A nanobody against CutA, one swap at a time

The starting design is a 124-residue nanobody that rests its loops and part of its framework against periplasmic divalent cation tolerance protein (CutA) from Nitrososphaerota, whose sequence here may be a single domain. Nothing has been measured at the bench: all structures and effects on binding are computed.

Target: MKPVIIVSTFPSKQSVTSIAKLLVKKKLVACVNITKISSVYTWEKKIENRDEYLALFKTTKKINQY

Starting nanobody: EVQLVESGGGLVRAGGSLRLSCAASLRSFNSRIVVSGWFRQDPGKEREFVAAILTKGDDSSYPDSVKGRFTISKDNARNAVYLQMNNLKPEDTAVYYCAVLVFDVEELRFDLYWGQGTQVTVSS

Structure prediction before any mutation:
Amino acid sequence: MKPVIIVSTFPSKQSVTSIAKLLVKKKLVACVNITKISSVYTWEKKIENRDEYLALFKTTKKINQY
Amino acid sequence: EVQLVESGGGLVRAGGSLRLSCAASLRSFNSRIVVSGWFRQDPGKEREFVAAILTKGDDSSYPDSVKGRFTISKDNARNAVYLQMNNLKPEDTAVYYCAVLVFDVEELRFDLYWGQGTQVTVSS
Repeated sequence: MKPVIIVSTFPSKQSVTSIAKLLVKKKLVACVNITKISSVYTWEKKIENRDEYLALFKTTKKINQY
Repeated sequence: EVQLVESGGGLVRAGGSLRLSCAASLRSFNSRIVVSGWFRQDPGKEREFVAAILTKGDDSSYPDSVKGRFTISKDNARNAVYLQMNNLKPEDTAVYYCAVLVFDVEELRFDLYWGQGTQVTVSS
């Protein structure tokens, strides 16, 4: 598989940072760009707004082992 | 479409031990668990990282607050992850959540899935 950018969101900075550090350390991803975002969506017929964390994972060829 | 079921929580005296288990079931053959882990949460606070392990190899990570006392392990054949908690302290009291990072190879997406949580209470 060619290297790609994987986009995911996470509920807290600690959860995404902890996961990202492990993935980078083992070279499954080359880097992870993380930014705080505001998400707007409908839930239970109401408009909700929540802060979360957007992460861009730039993969390496090692992800192919999975 | 991942289902996570935690077990092993309960009440224990300080200094005691508990072993948490988490069984994962995947409905899609295009999905792979890449990281399994445990987080914990006190009411009204953010979830705190406790432990994580890669599905391949033995690479694991812990914060200083639990390092040396907690050990994460896995059984890939059963899609299970375990948390051995030794020398428990009152400050370890929390709801513990199993979490898995899943890579969808077709959609090229990571998704983070959470269990419903299991209560761990450590009394003095």

Residues are numbered sequentially along each chain, not by an antibody scheme. The binder's CDR3 lies along the target's strands, with F103 and F110 against target I6, and L101 and L112 against target F10. Framework residues F39 and F49 meet a target helix around S15 and S18, while L54 and D59 of CDR2 sit farther along it, by K26. CDR1 and CDR2 both reach target Y66. Each candidate carries one swap made on the template, the best design so far.

What happens if R109K trades one positive side chain for another in CDR3? The swap is predicted to be neutral, and the template stays. Arginine only grazes target I6 and V7, and lysine grazes I6, so little seems to be at stake.

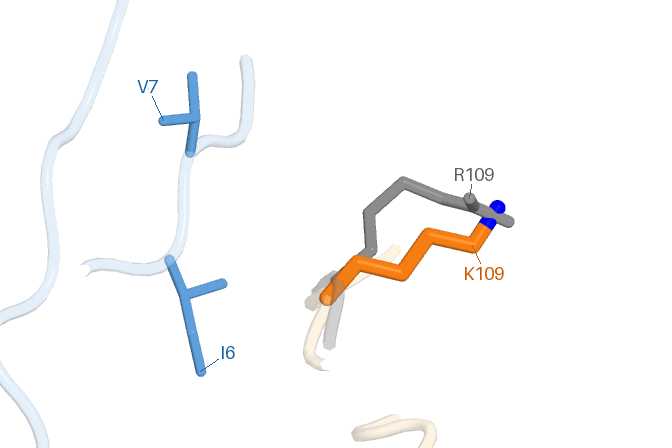
R109K, with the old side chain in gray, the new one in orange, and target I6 and V7 in blue. Here and below, any dashes link polar atoms that lie close in one sampled model; the text follows the consensus of the predictions, so the two can differ.

What about the next position, where F110M replaces a ring with a flexible chain? This is expected to enhance affinity, and the candidate becomes the template. Phenylalanine lies against target I6 and F57 and makes a backbone hydrogen bond to S8. Methionine gives up I6 but keeps the rest, while binder V35 gains contact with target I19 and binder T55 a backbone hydrogen bond to Y66. Some other contacts go, but a pliable side chain may let the whole binder settle more comfortably.

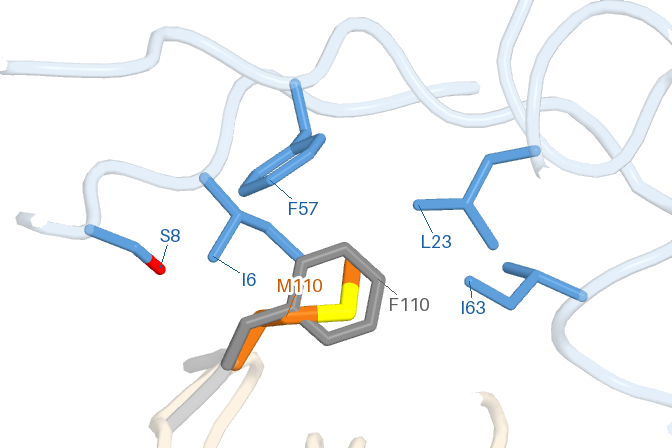
F110M among target I6, S8, L23, F57 and I63.

Does a larger ring in CDR3, F103W, make a difference? Predicted binding is about the same, so phenylalanine remains. Either ring rests on target I6 and I63, and the extra surface of tryptophan finds no new partner.

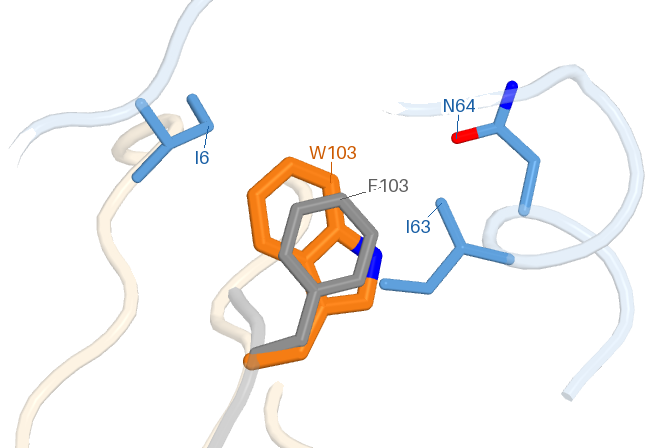
F103W beside target I6, I63 and N64.

How does the target's helix receive L54F in CDR2? Affinity is expected to hold level, and the swap is not kept. Leucine contacts target L22 and K26, and phenylalanine adds L28. However, binder V35 loses target I19 and L23, so gains and losses may cancel.

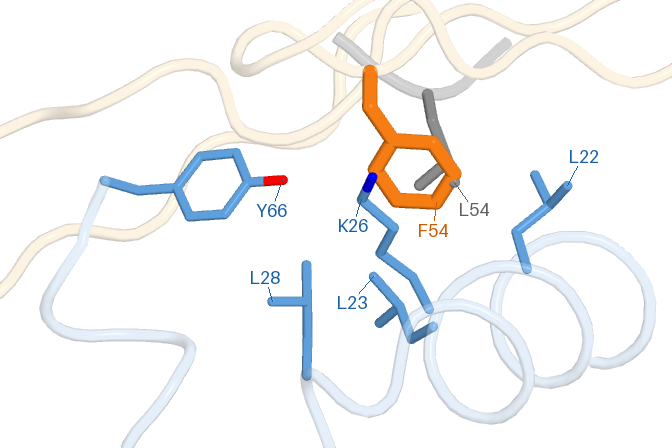
L54F with target L22, L23, K26, L28 and Y66.

And if a CDR3 leucine turns aromatic, as in L112W? The swap is predicted to strengthen binding, and it joins M110 in the template. In the preceding template leucine reaches only target F10, whereas tryptophan spans F10 on the strand and I19 on the helix. Binder L108 and M110 also gain main-chain hydrogen bonds with target V7, and binder V34 a backbone bond to Y66. The broad indole plausibly fills the space between strand and helix and steadies CDR3, although binder L101 lets go of F10.

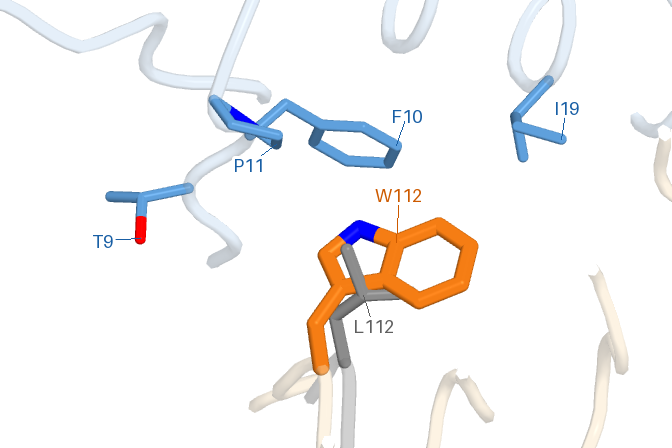
L112W near target T9, F10, P11 and I19.

Would a polar group in CDR3, from V105S, matter? The prediction is neutral, leaving the template as it is. Valine has no lasting contact with the target, and serine merely brushes target N64, which suggests a position on the fringe of the interface.

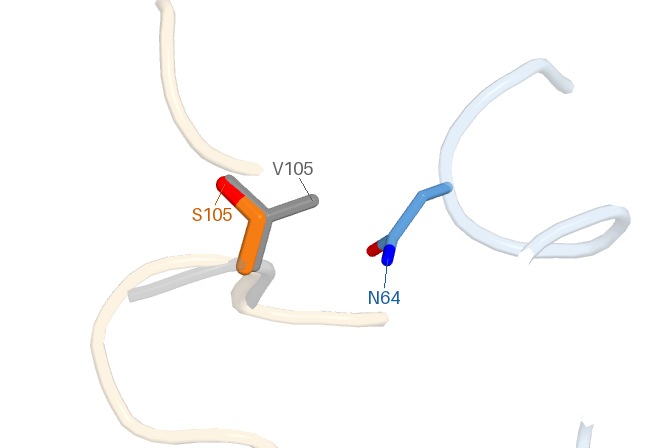
V105S next to target N64.

What if R109V removes that arginine's charge altogether? No real change in affinity is expected, and arginine stays. Valine generally suits extended strands, but here it skims target I6 and V7 just as arginine does.

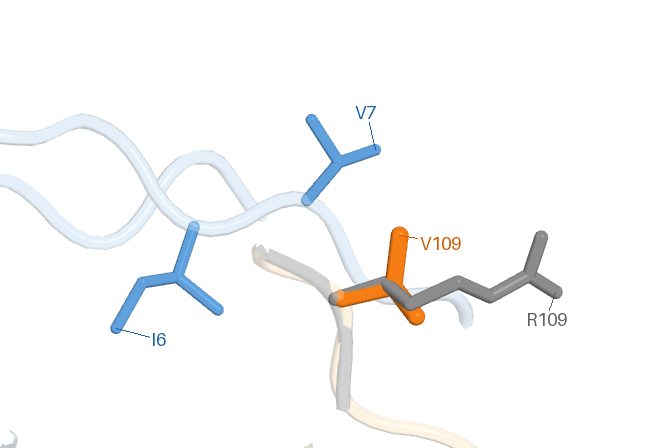
R109V alongside target I6 and V7.

How does L54F fare now that the template carries W112? This candidate is expected to be a weaker binder and is set aside. Leucine now nestles against target L22, K26 and L28; phenylalanine exchanges L28 for L23, and binder V34 and T55 lose their backbone hydrogen bonds to target Y66. The ring may crowd an arrangement that differs from the earlier one, a reminder that a swap's effect depends on its template.

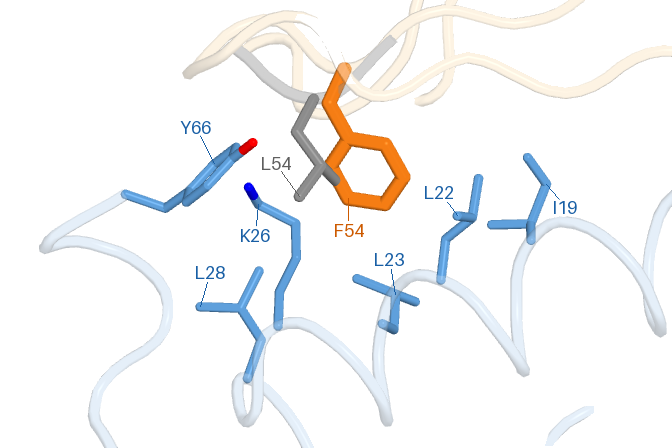
L54F amid target I19, L22, L23, K26, L28 and Y66.

What does a short, branched side chain do in M110V? It is predicted to weaken binding sharply, so methionine is retained. In this template methionine reaches target I6, F57 and I63. Valine contacts I6 and S8 and keeps the backbone bond to S8, but falls short of F57 and I63, and both it and binder L108 lack the main-chain pairing with target V7. The site appears to need length as well as hydrophobicity, which methionine supplies without the rigid ring of phenylalanine.

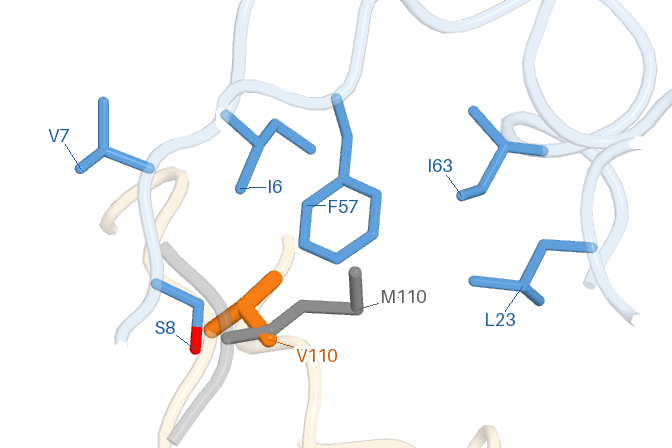
M110V with target I6, V7, S8, F57 and I63.

And valine two places earlier, L108V? Expected affinity is reduced, and leucine keeps its place. Leucine leans on target V4 while its backbone pairs with V7. Valine shifts to I6 and loses that pairing, and binder M110 loses target I63. A shorter side chain may seat this stretch of CDR3 less well along the strand.

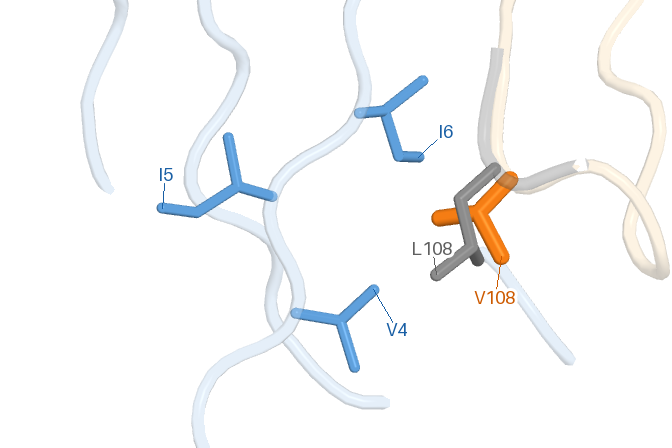
L108V by target V4, I5 and I6.

What follows when D59Y replaces a CDR2 charge with an aromatic ring? The swap is predicted to be neutral and is not carried forward. Aspartate forms a salt bridge with target K26, tyrosine forms a hydrogen bond to it, and both lie against it. One way of engaging the lysine seems about as useful as the other.

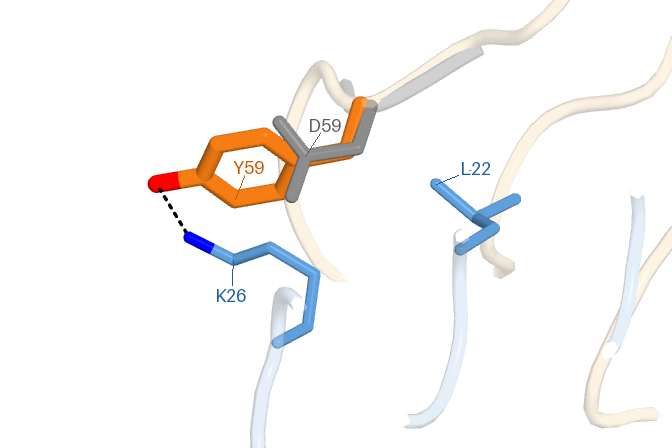
D59Y facing target L22 and K26.

How does CDR2 respond to a proline, L54P? The effect is predicted to be strongly deleterious, and the template is unchanged. Proline keeps target L22 and K26 but loses L28, and binder V34 loses its backbone bond to Y66. Since new contacts appear too, including a backbone bond from binder K56 to target K26, contacts alone do not explain so large a drop. Proline's constrained backbone may strain the loop.

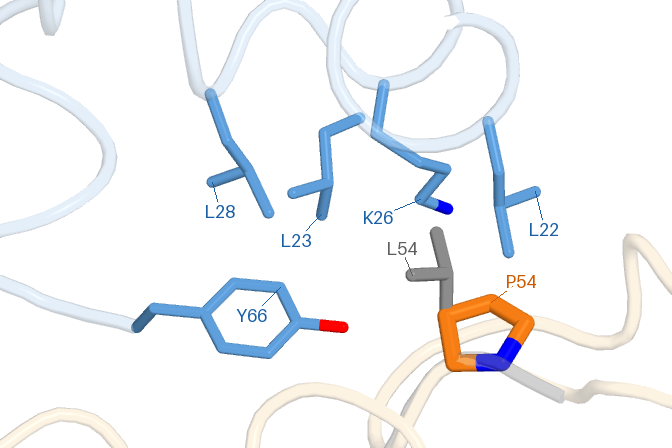
L54P near target L22, L23, K26, L28 and Y66.

Does the added methyl group of S60T register? Binding is predicted to stay much the same, so serine remains in CDR2. Both residues make only glancing contact with target L22. Binder V34 loses its hold on target Y66, at no evident cost.

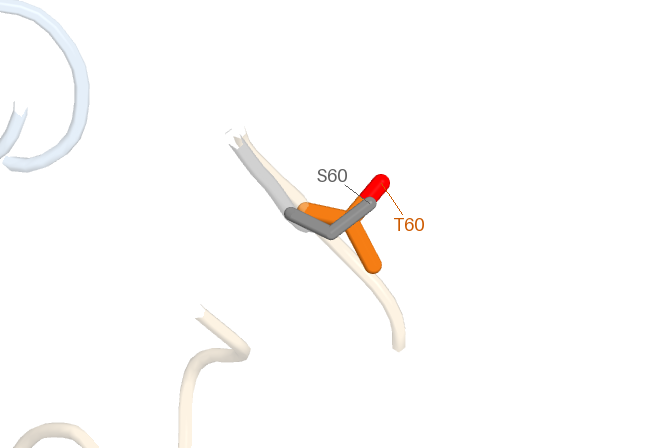
S60T, with no target residue close enough to be drawn.

What if L108G removes a side chain entirely? A weaker binder is expected, and the swap is dropped. Leucine's contact with target V4 and its pairing with V7 give way to faint touches on I5, I6 and V7. Glycine can make the same backbone bonds in principle, so this result, together with the valine one, suggests that leucine's side chain helps hold the main chain in position.

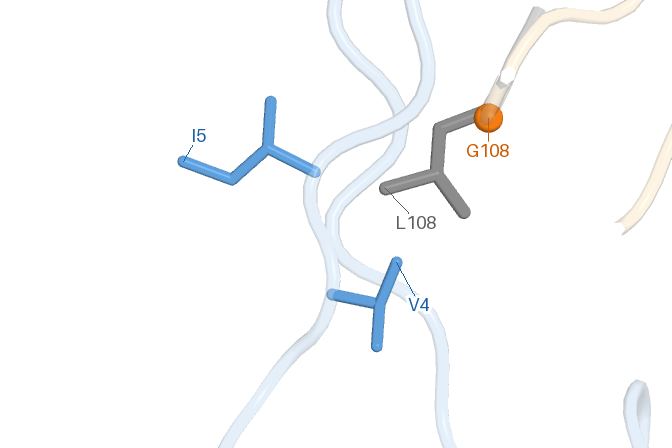
L108G beside target V4 and I5.

Turning to CDR1, what comes of V34A? Predicted affinity hardly moves, and valine stays. Valine sits against target Y66 and makes a backbone hydrogen bond to it, whereas alanine scarcely reaches it. Binder T55 and K56 also lose their backbone bonds to Y66, so this network may contribute less than its appearance suggests.

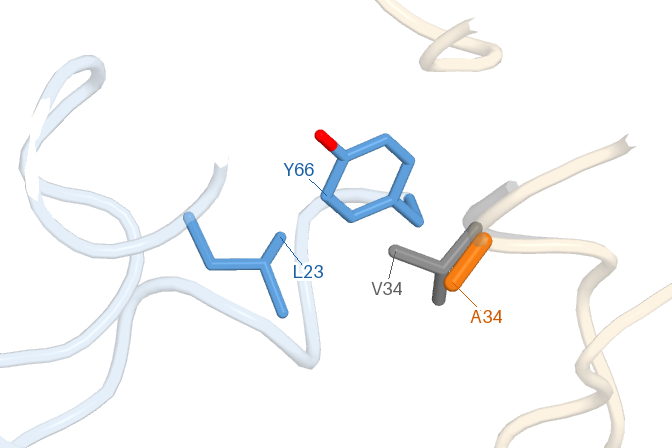
V34A with target L23 and Y66.

Would a larger hydrophobic residue, R109I, behave differently from valine there? It too is predicted to be neutral, and it is not adopted. Isoleucine, like arginine, only brushes target I6 and V7. Side chains alternate sides along a strand, so this one probably points away while its neighbours face the target.

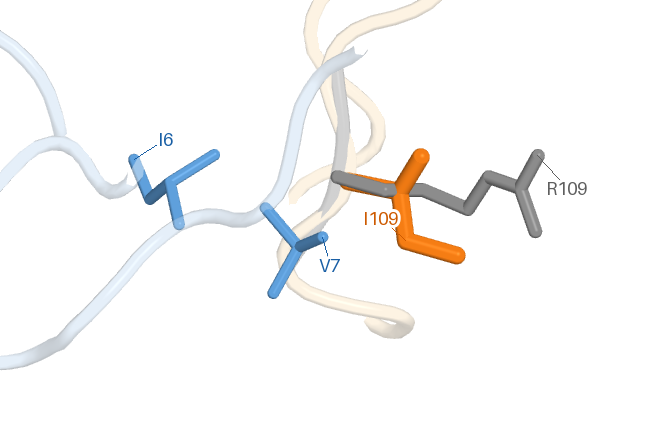
R109I next to target I6 and V7.

What happens when W112I puts an aliphatic side chain in place of the indole? The swap is expected to reduce affinity greatly, so tryptophan is kept. Isoleucine holds target F10 but not I19; binder V35 also loses I19, and binder F49 loses target S15. Along with the earlier leucine, this argues that the site needs a side chain broad enough to bridge strand and helix.

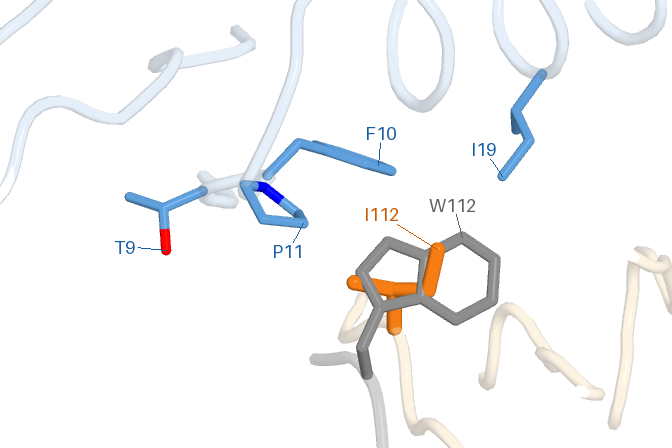
W112I among target T9, F10, P11 and I19.

And V34T, which keeps valine's shape but introduces a hydroxyl? It is predicted to leave binding essentially unchanged, and the template stands. Threonine still rests on target Y66, although the backbone bonds to Y66 from this position and from binder T55 disappear. As with alanine, those bonds look dispensable.

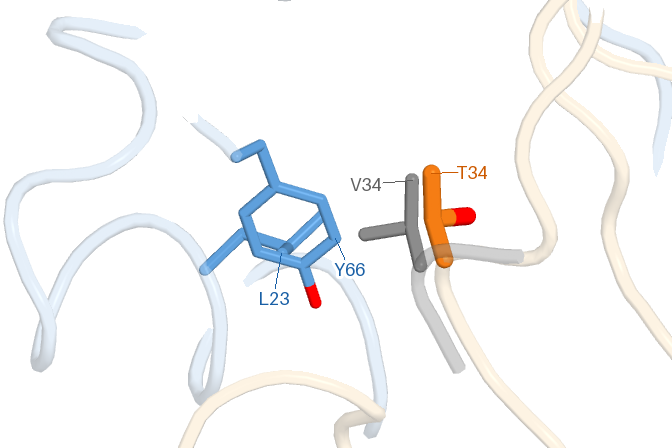
V34T beside target L23 and Y66.

The best design overall therefore carries F110M and L112W. It is expected to be a much stronger binder than the starting nanobody, with moderate confidence in its modelled interface.

Final nanobody: EVQLVESGGGLVRAGGSLRLSCAASLRSFNSRIVVSGWFRQDPGKEREFVAAILTKGDDSSYPDSVKGRFTISKDNARNAVYLQMNNLKPEDTAVYYCAVLVFDVEELRMDWYWGQGTQVTVSS

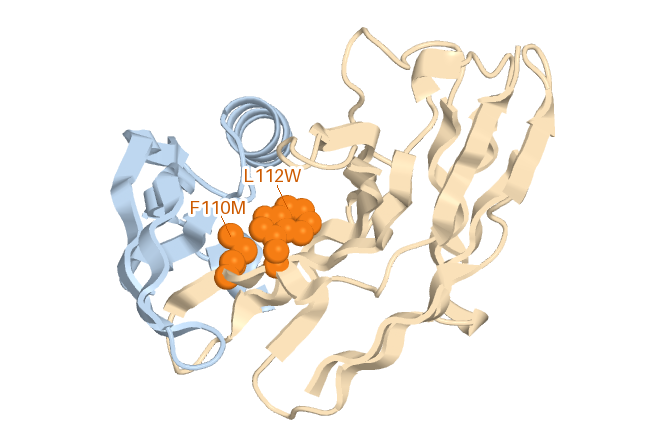
The whole final complex, with the target in pale blue, the binder in pale orange, and the side chains changed by F110M and L112W as orange spheres.

So what does this target want from a binder? The predictions favor a CDR3 that pairs its backbone with the target's strand at V7 and anchors itself with well-fitted hydrophobic side chains. That means leucine at binder position 108 against target V4, a long, flexible methionine at 110 reaching I6, F57 and I63, and a broad tryptophan at 112 bridging F10 and I19. In CDR2 they favor leucine at 54, against target L22, K26 and L28.

Binder positions 34, 59, 60, 103, 105 and 109 tolerate the swaps tried, with no predicted gain. The changes to avoid, by these predictions, are shorter side chains at 108, 110 or 112, proline at 54, and phenylalanine at 54 once W112 is in place.